# Fitting a nanobody to the ribonuclease VapC

How do you grip a surface that is partly oily and partly charged? The site we are considering, on the ribonuclease VapC from an Alphaproteobacteria bacterium, mixes hydrophobic side chains with charged ones and with exposed backbone. A binder must cover the oily parts while giving any polar group it buries a partner to replace water.

The target sequence: MLRACARFRLRHVEGPHGYGRCGRLGSQPSQGAPFLLIDSDVVIGFLRGRAPAREAISKQHPVRISTVTYMEVAQGVRNRQELQLFRWTVRTYGWRILPLTEEIGSRAISYVEEYALSHGMRMGDALVAASAVVSGLGLLTGNVRHYRFLPGLALERYDPAGRSV

The starting binder, a nanobody (VHH): DVQLQASGGGSVQAGGSLRLSCVASQNIDIDDLMGWYRQVPGSQRERVALISGSRIRYAGSVEGRFTISRDNAKNSIYLQMNNLKPEDSAVYYCRALVDRAYWGQGTQVTVSS

Backbone model:
């Protein structure tokens, strides 16, 4: 199905000064929202009506989650109604569930071999991180300590209290 | 199975411009994440520019010089590279994230001093 091609707006097409941001070291905040894989704590917060989770998820078009995240959310629901809300949400809003591929499995094995003894990395977190890295996505999570030590994984912090950004 | 064909590489002097093209073998959803990566021998591929729907992100080293665009009718993305520097010399790959990542074969860009 062809969708209407939205005219993208590029700040760099408008010139290097369109963002107007001076000398801030590190990343320039002048680009659009990052492309993110959404972790289970954010999804659960969304299902439960938490404003920070809803704000964060509203920036993703589409929302992308790993297969591991889908299973973690399904395990973490309080009741059948919440599970049905999750299924309805995924279907209705076209959330993308990224499969566990051979490349993701391979990367997760490497993560566990390198970081399980040194940092307590668990299998689920390794698969989520591998899904993000292999797919070229950052990861939105409140569990930044689980991932902060991984090189090459862009993390976006989710604060369920609403003070993160 | 998605096949991607990148083209438009070549040799230019520093300060010059090139335009890369990437055509997908089948229809790609506008919201699928597409982009350009580059690689010099002995290094990891690095992200250059990404596009999904109307959202675009660039690597800091190319921001303001490179422009990614998409033509859904032609199943294509493009990379307009202006003010090229020798550091931009690399093999450029297009990539599409659909159900998984699919890669093009790459096109060489060489920028001489």
């Amino acid at each position: 199905m062809l969708r209407a091609c939205a005219r993208f707006r590029l700040r760099h097409v408008e010139g290097p000064h369109g963002y107007g941001r001076c000398g801030r070291l590190g990343s320039q905040p002048s680009q659009g929202a990052p492309f993110l894989l959404i972790d289970s704590d954010v999804v659960i917060g969304f299902l439960r009506g938490r404003a920070p989770a809803r704000e964060a998820i509203s920036k993703q078009h589409p929302v992308r989650i790993s297969t591991v995240t889908y299973m973690e959310v399904a395990q973490g629901v309080r009741n059948r109604q919440e599970l049905q809300l999750f299924r309805w949400t995924v279907r209705t809003y076209g959330w993308r569930i990224l499969p566990l591929t051979e490349e993701i499995g391979s990367r997760a094995i490497s993560y566990v071999e390198e970081y399980a003894l040194s940092h307590g990395m668990r299998m689920g977190d390794a698969l989520v991180a591998a899904s993000a890295v292999v797919s070229g996505l950052g990861l939105l999570t409140g569990n930044v300590r689980h991932y902060r030590f991984l090189p090459g994984l862009a993390l976006e912090r989710y604060d369920p209290a609403g003070r993160s950004v | 199975d998605v096949q991607l064909q990148a083209s438009g590489g070549g040799s230019v002097q520093a300060g010059g411009s090139l335009r890369l093209s990437c055509v997908a073998s089948q229809n790609i959803d506008i919201d699928d994440l597409m982009g350009w990566y580059r690689q010099v021998p002995g290094s990891q591929r690095e992200r250059v520019a990404l596009i999904s729907g109307s959202r675009i992100r660039y690597a800091g080293s190319v921001e303001g010089r490179f422009t990614i665009s998409r033509d859904n009718a032609k199943n294509s993305i493009y990379l307009q590279m202006n003010n090229l520097k020798p550091e931009d010399s690399a093999v450029y790959y297009c990539r599409a994230l659909v159900d998984r990542a699919y890669w093009g074969q790459g096109t060489q860009v060489t920028v001489s001093s």

Every structure and outcome here comes from computation, and no affinity has been measured. Numbering runs sequentially along each chain, without an antibody scheme.

At the outset, the binder's Leu33, Leu50, Ser52, Arg55 and Arg57 gather around the target's Phe35. Its Asp29 and Asp32 form salt bridges with the target's Arg96, and its Leu97 rests on the target's Ser135 and Leu137. Each trial mutates the best design so far, which we call the incumbent.

## Trial 1: D29L/R57W

In CDR1, Asp29 pairs with the target's Arg96. In CDR2, Arg57 lies against the target's Gln31, Pro34 and Phe35 and hydrogen-bonds to the Gly32 backbone. With D29L/R57W, predicted binding suffers, and we keep the starting design.

Leu29 only grazes Arg96, while Trp57 covers Gly32 and Phe35. The binder shifts, and its framework residues Arg47 and Glu63 lose hydrogen bonds to the target's Gly136 and Gln31. The added hydrophobic surface probably fails to repay these polar losses, though we cannot divide the blame between the mutations.

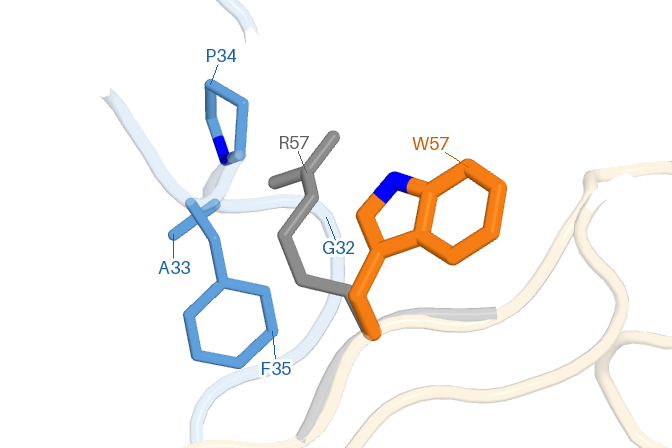
R57W beside the target's Gly32, Ala33, Pro34 and Phe35, with the old binder laid onto the new pose, the old side chain gray, the new one orange and target residues blue. Dashes in these pictures mark polar contacts in a single prediction; the text counts only contacts that most of the models share.

## Trial 2: S52E

Ser52, in CDR2, touches the target's Phe35. Against the incumbent, S52E is predicted to make a better binder, and we carry it forward.

Glu52 keeps Phe35, reaches the target's Pro62 and forms a salt bridge with its Arg64. As the pose adjusts, the binder's Leu97 also meets Arg64. Glutamate seems to suit both chemistries here: its methylenes lie against the rings, and its carboxylate reaches a charge too distant for serine.

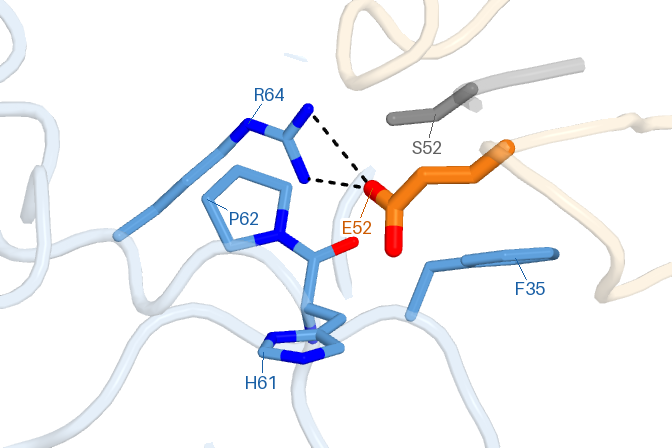
S52E with the target's Phe35, His61, Pro62 and Arg64.

## Trial 3: L33A/Y58H

Leu33, in CDR1, leans on the target's Phe35, and Tyr58, in CDR2, makes a backbone hydrogen bond to the target's Gln31. The prediction for L33A/Y58H is far looser binding than the incumbent's, so neither mutation stays.

The model finds no reliable placement for this binder. Shortening leucine could leave a gap beside Phe35, but histidine may contribute too.

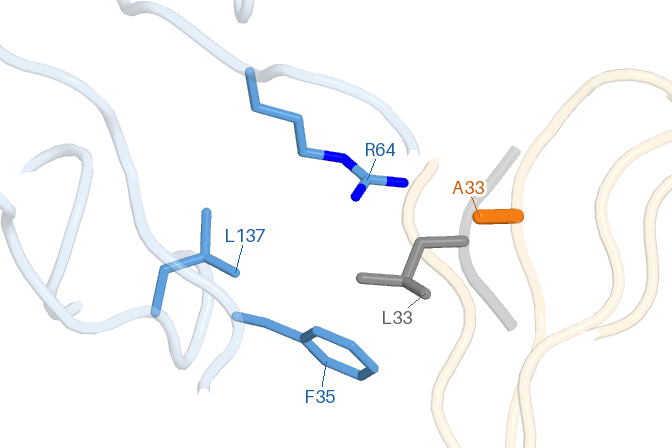
L33A near the target's Phe35, Arg64 and Leu137.

## Trial 4: R57E/V98Y

Arg57 still lies along the target's loop from Gln31 to Phe35, while Val98, in CDR3, just brushes the target's Arg96. Relative to the incumbent, R57E/V98Y is expected to be highly detrimental to binding, and we drop it.

There is no dependable complex to inspect. Glutamate cannot donate a hydrogen bond to a backbone carbonyl as arginine can, and tyrosine needs more room than valine. Either could matter.

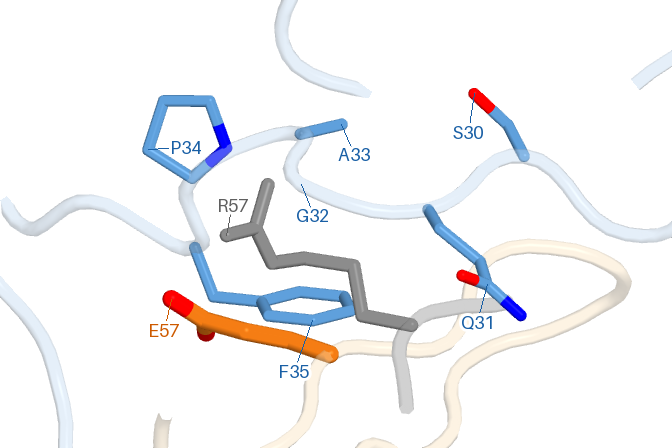
R57E beside the target's loop from Ser30 to Phe35.

## Trial 5: R55V

Arg55, in CDR2, contacts the target's Gly32, Ala33 and Phe35 and hydrogen-bonds to the backbone of Ala33, Pro34 and Lys59. Under R55V, predicted affinity falls steeply, and the arginine stays.

The binding geometry becomes uncertain, this time from a single mutation. Arginine's long arm and hydrogen-bond donors probably tie separate stretches of target backbone to the binder, and valine has neither feature.

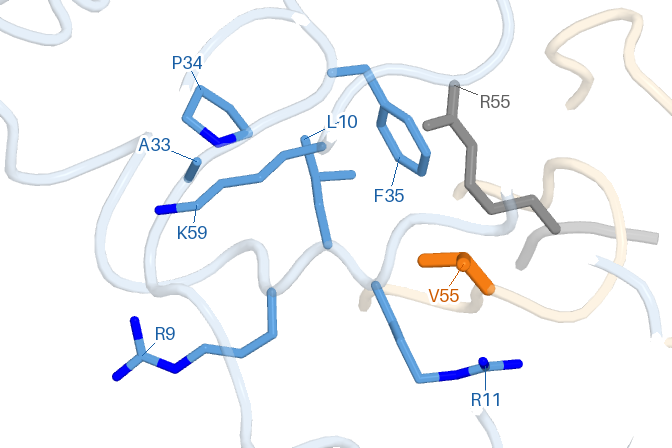
R55V among the target's Arg9, Leu10, Arg11, Ala33, Pro34, Phe35 and Lys59.

## Trial 6: Y58T

Tyr58 reaches the target's Gln31 through a backbone hydrogen bond. With Y58T, predicted binding is essentially unaffected, and the incumbent stands.

Thr58 has no persistent contact with the target, so neither the ring nor that bond appears to count for much in this pose. That turns suspicion toward L33A in trial 3, although histidine has not been tested alone.

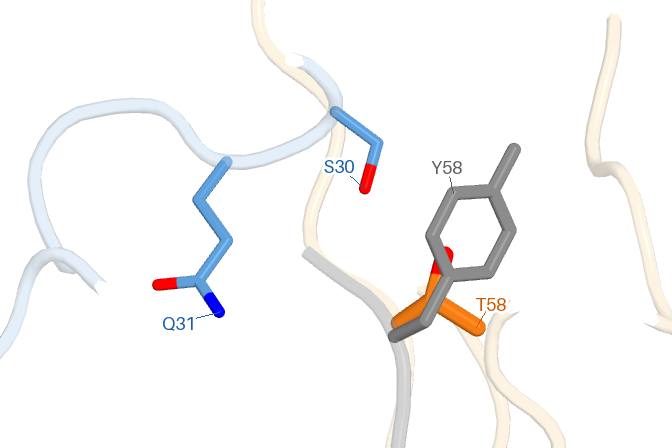
Y58T near the target's Ser30 and Gln31.

## Trial 7: L50R/R57A

Leu50, in CDR2, sits against the target's Phe35, and Arg57 spans the loop leading up to it. Against the incumbent, L50R/R57A is predicted to give a better binder, and both mutations go forward.

Arg50 retains Phe35 and adds a hydrogen bond to the target's Gly136 backbone. Ala57 touches only Phe35, the pose moves, and the binder's Arg55 comes away from the target's Ala33. Arginine plausibly does leucine's packing job while adding a polar anchor, and alanine may make room, but this trial cannot separate them.

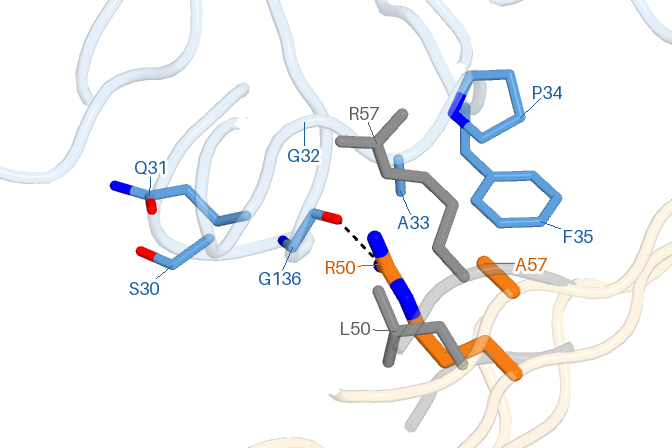
L50R/R57A with the target's Ser30 to Phe35 loop and Gly136.

## Trial 8: A57W/L97F

Ala57 touches the target's Phe35, while Leu97, in CDR3, nestles against the target's Arg64, Ser135 and Leu137. Our prediction for A57W/L97F is a much looser binder, which we set aside.

No trustworthy pose emerges. Both mutations put an aromatic ring where a smaller residue already meets the target, so crowding at either position is a reasonable guess.

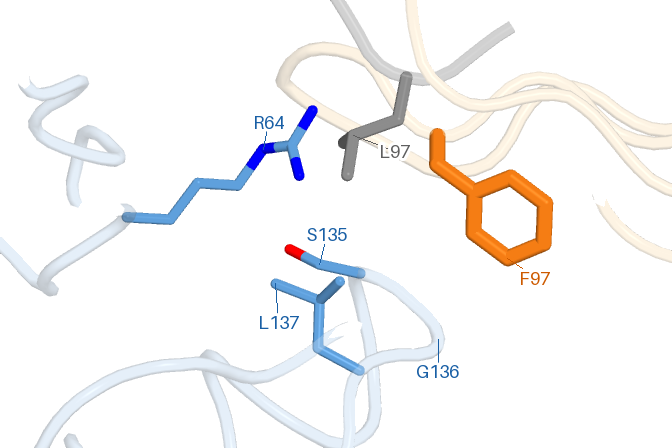
L97F with the target's Arg64, Ser135, Gly136 and Leu137.

## Trial 9: Y58L

In the current pose, Tyr58 has no lasting contact with the target. Relative to the incumbent, Y58L is expected to be neutral for binding, and we keep tyrosine.

The pose shifts, but leucine finds no partner either. As with threonine, the side chain seems to matter little at this stage.

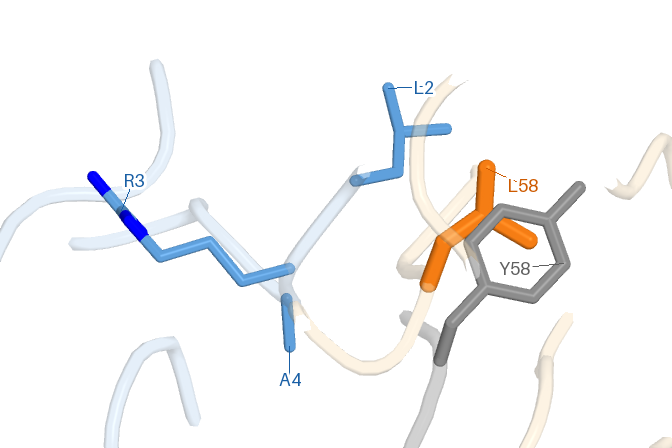
Y58L with the target's Leu2, Arg3 and Ala4.

## Trial 10: S54I/A101V

Neither Ser54, in CDR2, nor Ala101, in CDR3, steadily touches the target. Under S54I/A101V, predicted affinity rises, and this becomes the incumbent.

Val101 merely skims the target's Val134 and Ser135, but Ile54 forms a backbone-to-backbone hydrogen bond with its Leu10. The binder resettles, and its framework joins in: the Arg45 backbone bonds to the target's His17, Glu46 rests on Pro16, and Arg47 pairs backbones with Pro16.

Why should a side chain change backbone bonding? Isoleucine is branched at its beta carbon and favors extended conformations, so it may help CDR2 lie along the target's strand. That is an inference, and Val101 may share the credit.

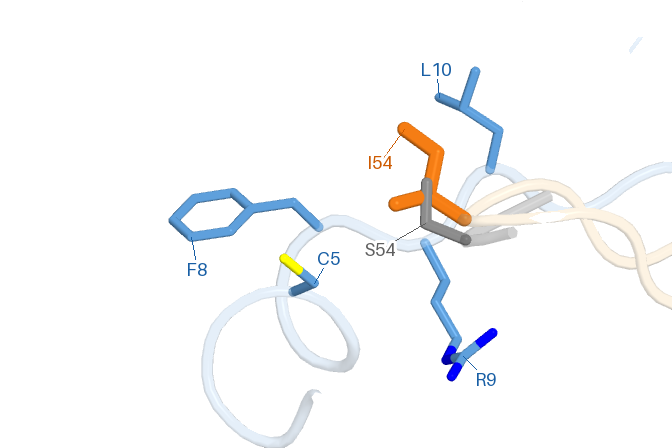
S54I near the target's Cys5, Phe8, Arg9 and Leu10, with the old binder laid onto the new pose.

## Trial 11: I54Q/L97Q

Ile54 pairs backbones with the target's Leu10, and Leu97 contacts the target's Arg64, Ser135 and Leu137. With I54Q/L97Q, predicted binding suffers badly, and the incumbent stays.

The binder cannot be placed with confidence. Glutamine can make the same backbone bond, but may favor the extended shape less. At position 97, it brings a polar amide next to the oily Leu137, another possible cost.

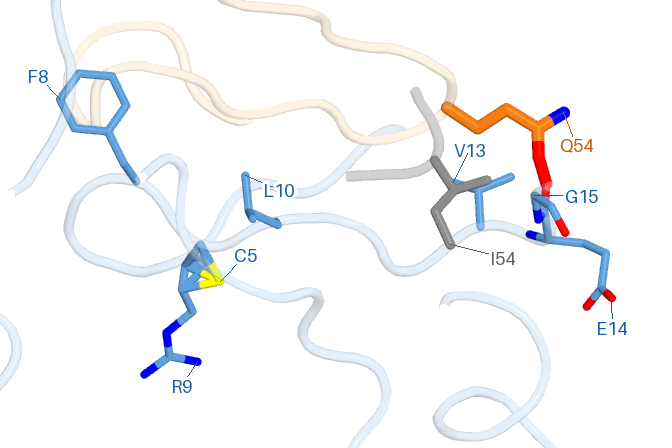
I54Q with the target's Cys5, Phe8, Arg9, Leu10, Val13, Glu14 and Gly15.

## Trial 12: A59L/D99I

Ala59, in CDR2, lightly touches the target's Val13 and Glu14, and Asp99, in CDR3, grazes its Leu98 and Pro99. Against the incumbent, A59L/D99I is predicted to make a far poorer binder, and we discard it.

No reliable pose results, and such faint contacts do not explain the loss. Crowding or an altered loop shape is possible.

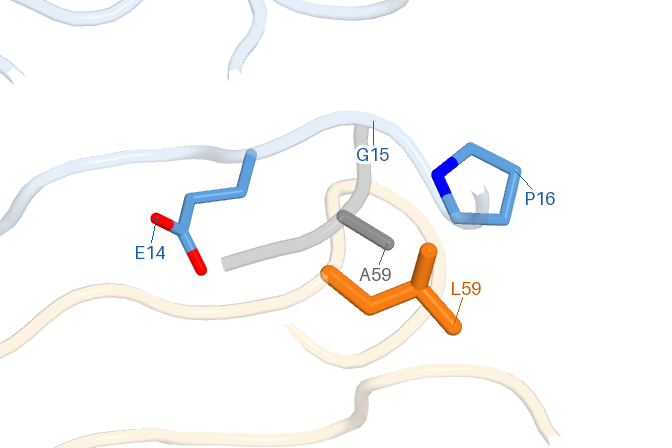
A59L near the target's Glu14, Gly15 and Pro16.

## Trial 13: I51L/A57V

Ile51, in CDR2, makes no regular contact with the target, while Ala57 now sits against the target's His12, Glu14 and Phe35. The forecast for I51L/A57V is much looser binding, so we retain neither.

Again the placement is uncertain. Valine's extra methyl groups may not fit the space alanine occupies, though leucine at position 51 could instead disturb CDR2 from within.

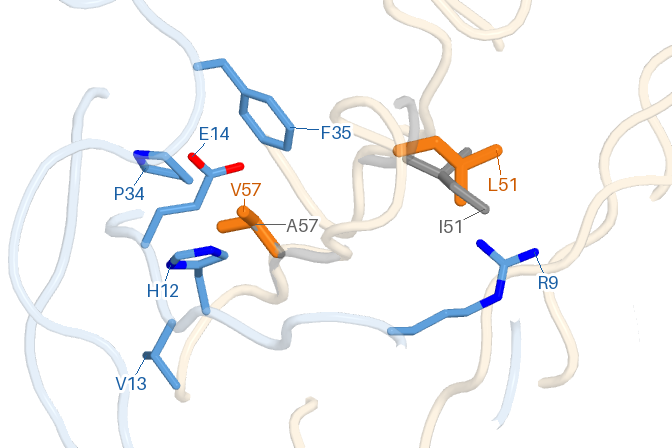
I51L/A57V, laid onto the earlier design's pose, with the target's Arg9, His12, Val13, Glu14, Pro34 and Phe35.

## Trial 14: E52I/I56D

Glu52 contacts the target's Phe35 and Pro62 and pairs with its Arg64. Ile56, also in CDR2, leans on the target's Arg9 and bonds backbone to backbone with Leu10 and His12. Relative to the incumbent, E52I/I56D is expected to harm binding severely, and we drop it.

Ile52 keeps the packing but forfeits the salt bridge. Asp56 holds on to nothing, even with Arg9 nearby, perhaps because aspartate is a poor strand former. The binder shifts, and its Arg45, Glu46 and Arg47 lose contacts with the target's His17, Pro16 and Glu14, respectively. Both mutations could contribute.

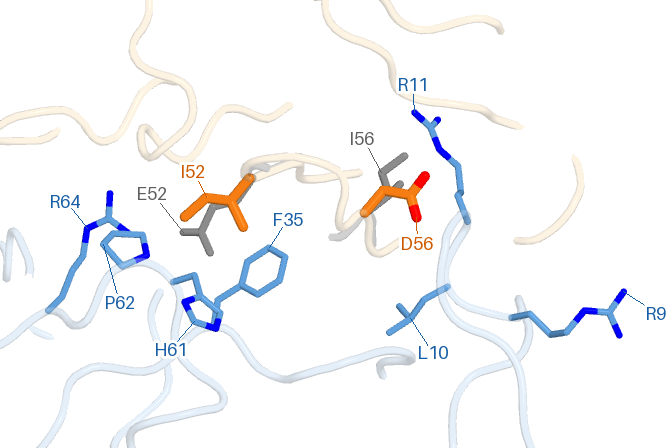
E52I/I56D with the target's Arg9, Leu10, Arg11, Phe35, His61, Pro62 and Arg64.

## Trial 15: A59S

Ala59 sits just within reach of the target's Val13 and Glu14. Under A59S, predicted affinity hardly moves, and we keep alanine.

Serine makes the same light contacts, while the binder's Arg47 stops packing against the target's Gly136. The hydroxyl apparently fits but finds nothing useful to do.

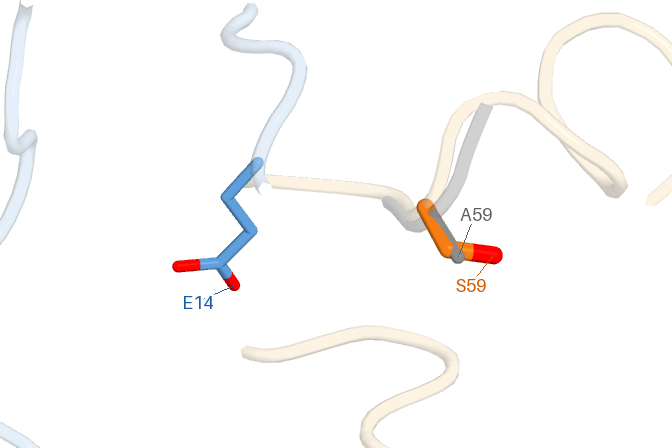
A59S beside the target's Glu14.

## Trial 16: R50L

Arg50 now forms a salt bridge with the target's Glu14, besides touching Phe35 and bonding to the Gly136 backbone. With R50L, a return to the starting residue, predicted binding suffers greatly, and the arginine remains.

Leu50 keeps only Phe35. In the shifted pose, the binder's Ala57 picks up the target's Pro34, but the framework loses the same contacts as in trial 14. This single mutation suggests that Arg50's polar head helps hold the wider arrangement in place.

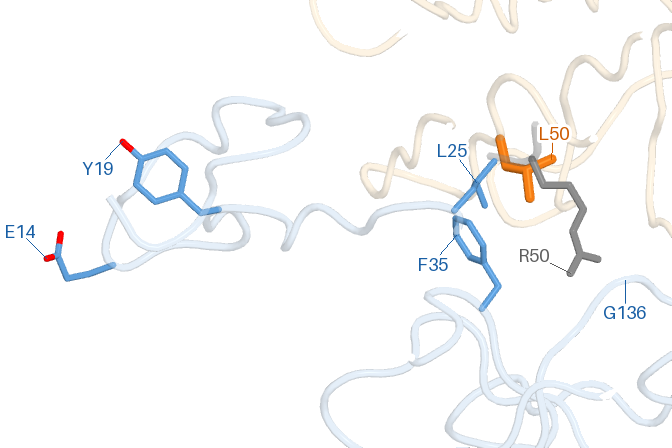
R50L with the target's Glu14, Tyr19, Leu25, Phe35 and Gly136.

## Trial 17: L97Y

Leu97 still lies against the target's Arg64, Ser135 and Leu137. Against the incumbent, L97Y is predicted to make a far poorer binder, and we keep leucine.

No dependable complex is found. Phenylalanine and glutamine accompanied similar losses, but only tyrosine is tested alone. A spot that prefers a compact, nonpolar side chain would fit all three results.

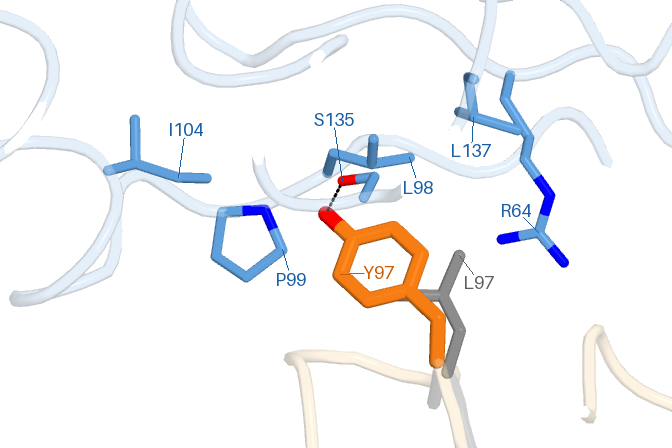
L97Y with the target's Arg64, Leu98, Pro99, Ile104, Ser135 and Leu137.

## The resulting design

The best design is the one from trial 10, carrying L50R/S52E/S54I/R57A/A101V. It is predicted to bind far better than the starting nanobody, and its interface is modelled with confidence.

Its sequence: DVQLQASGGGSVQAGGSLRLSCVASQNIDIDDLMGWYRQVPGSQRERVARIEGIRIAYAGSVEGRFTISRDNAKNSIYLQMNNLKPEDSAVYYCRALVDRVYWGQGTQVTVSS

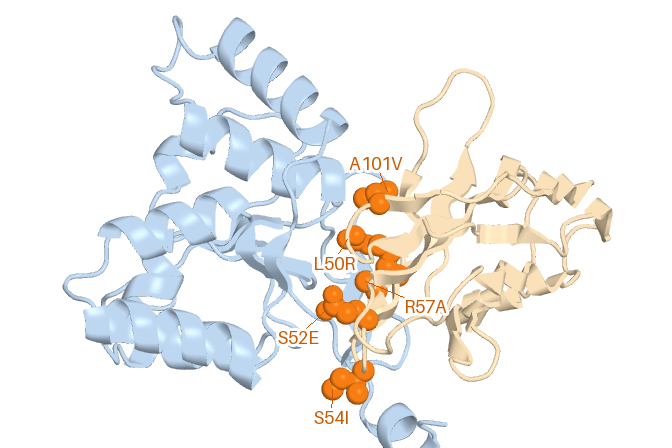
The whole final complex, with the target pale blue, the binder pale orange and side chains that differ from the start as orange spheres.

## What this target wants

The predictions favor surrounding the target's Phe35 with side chains that also reach polar partners. The binder's Arg50 extends to Glu14 and the Gly136 backbone, Glu52 to Arg64, and Arg55 to His12 and the Lys59 backbone. Each is supported by a single-mutation trial, as is the compact Leu97 beside the target's Leu137.

They also favor laying CDR2 along the target's strand from Leu10 to Glu14, through the backbones of Ile54, Ile56 and Tyr58, with framework residues 45 to 47 alongside. Strand-friendly residues at 54 and 56, a small one at 57 and leucine at 33 look preferable, although that evidence comes from paired mutations. The binder's Asp29 and Asp32 still pair with the target's Arg96. Position 59 tolerates serine, while position 58's tolerance was seen only before Tyr58 came to rest on the target's Arg11.

What the predictions discourage is trading the charged anchors for purely hydrophobic residues, and probably adding bulk at 57 or 97. On this surface, they favor a close fit with a partner for each polar group.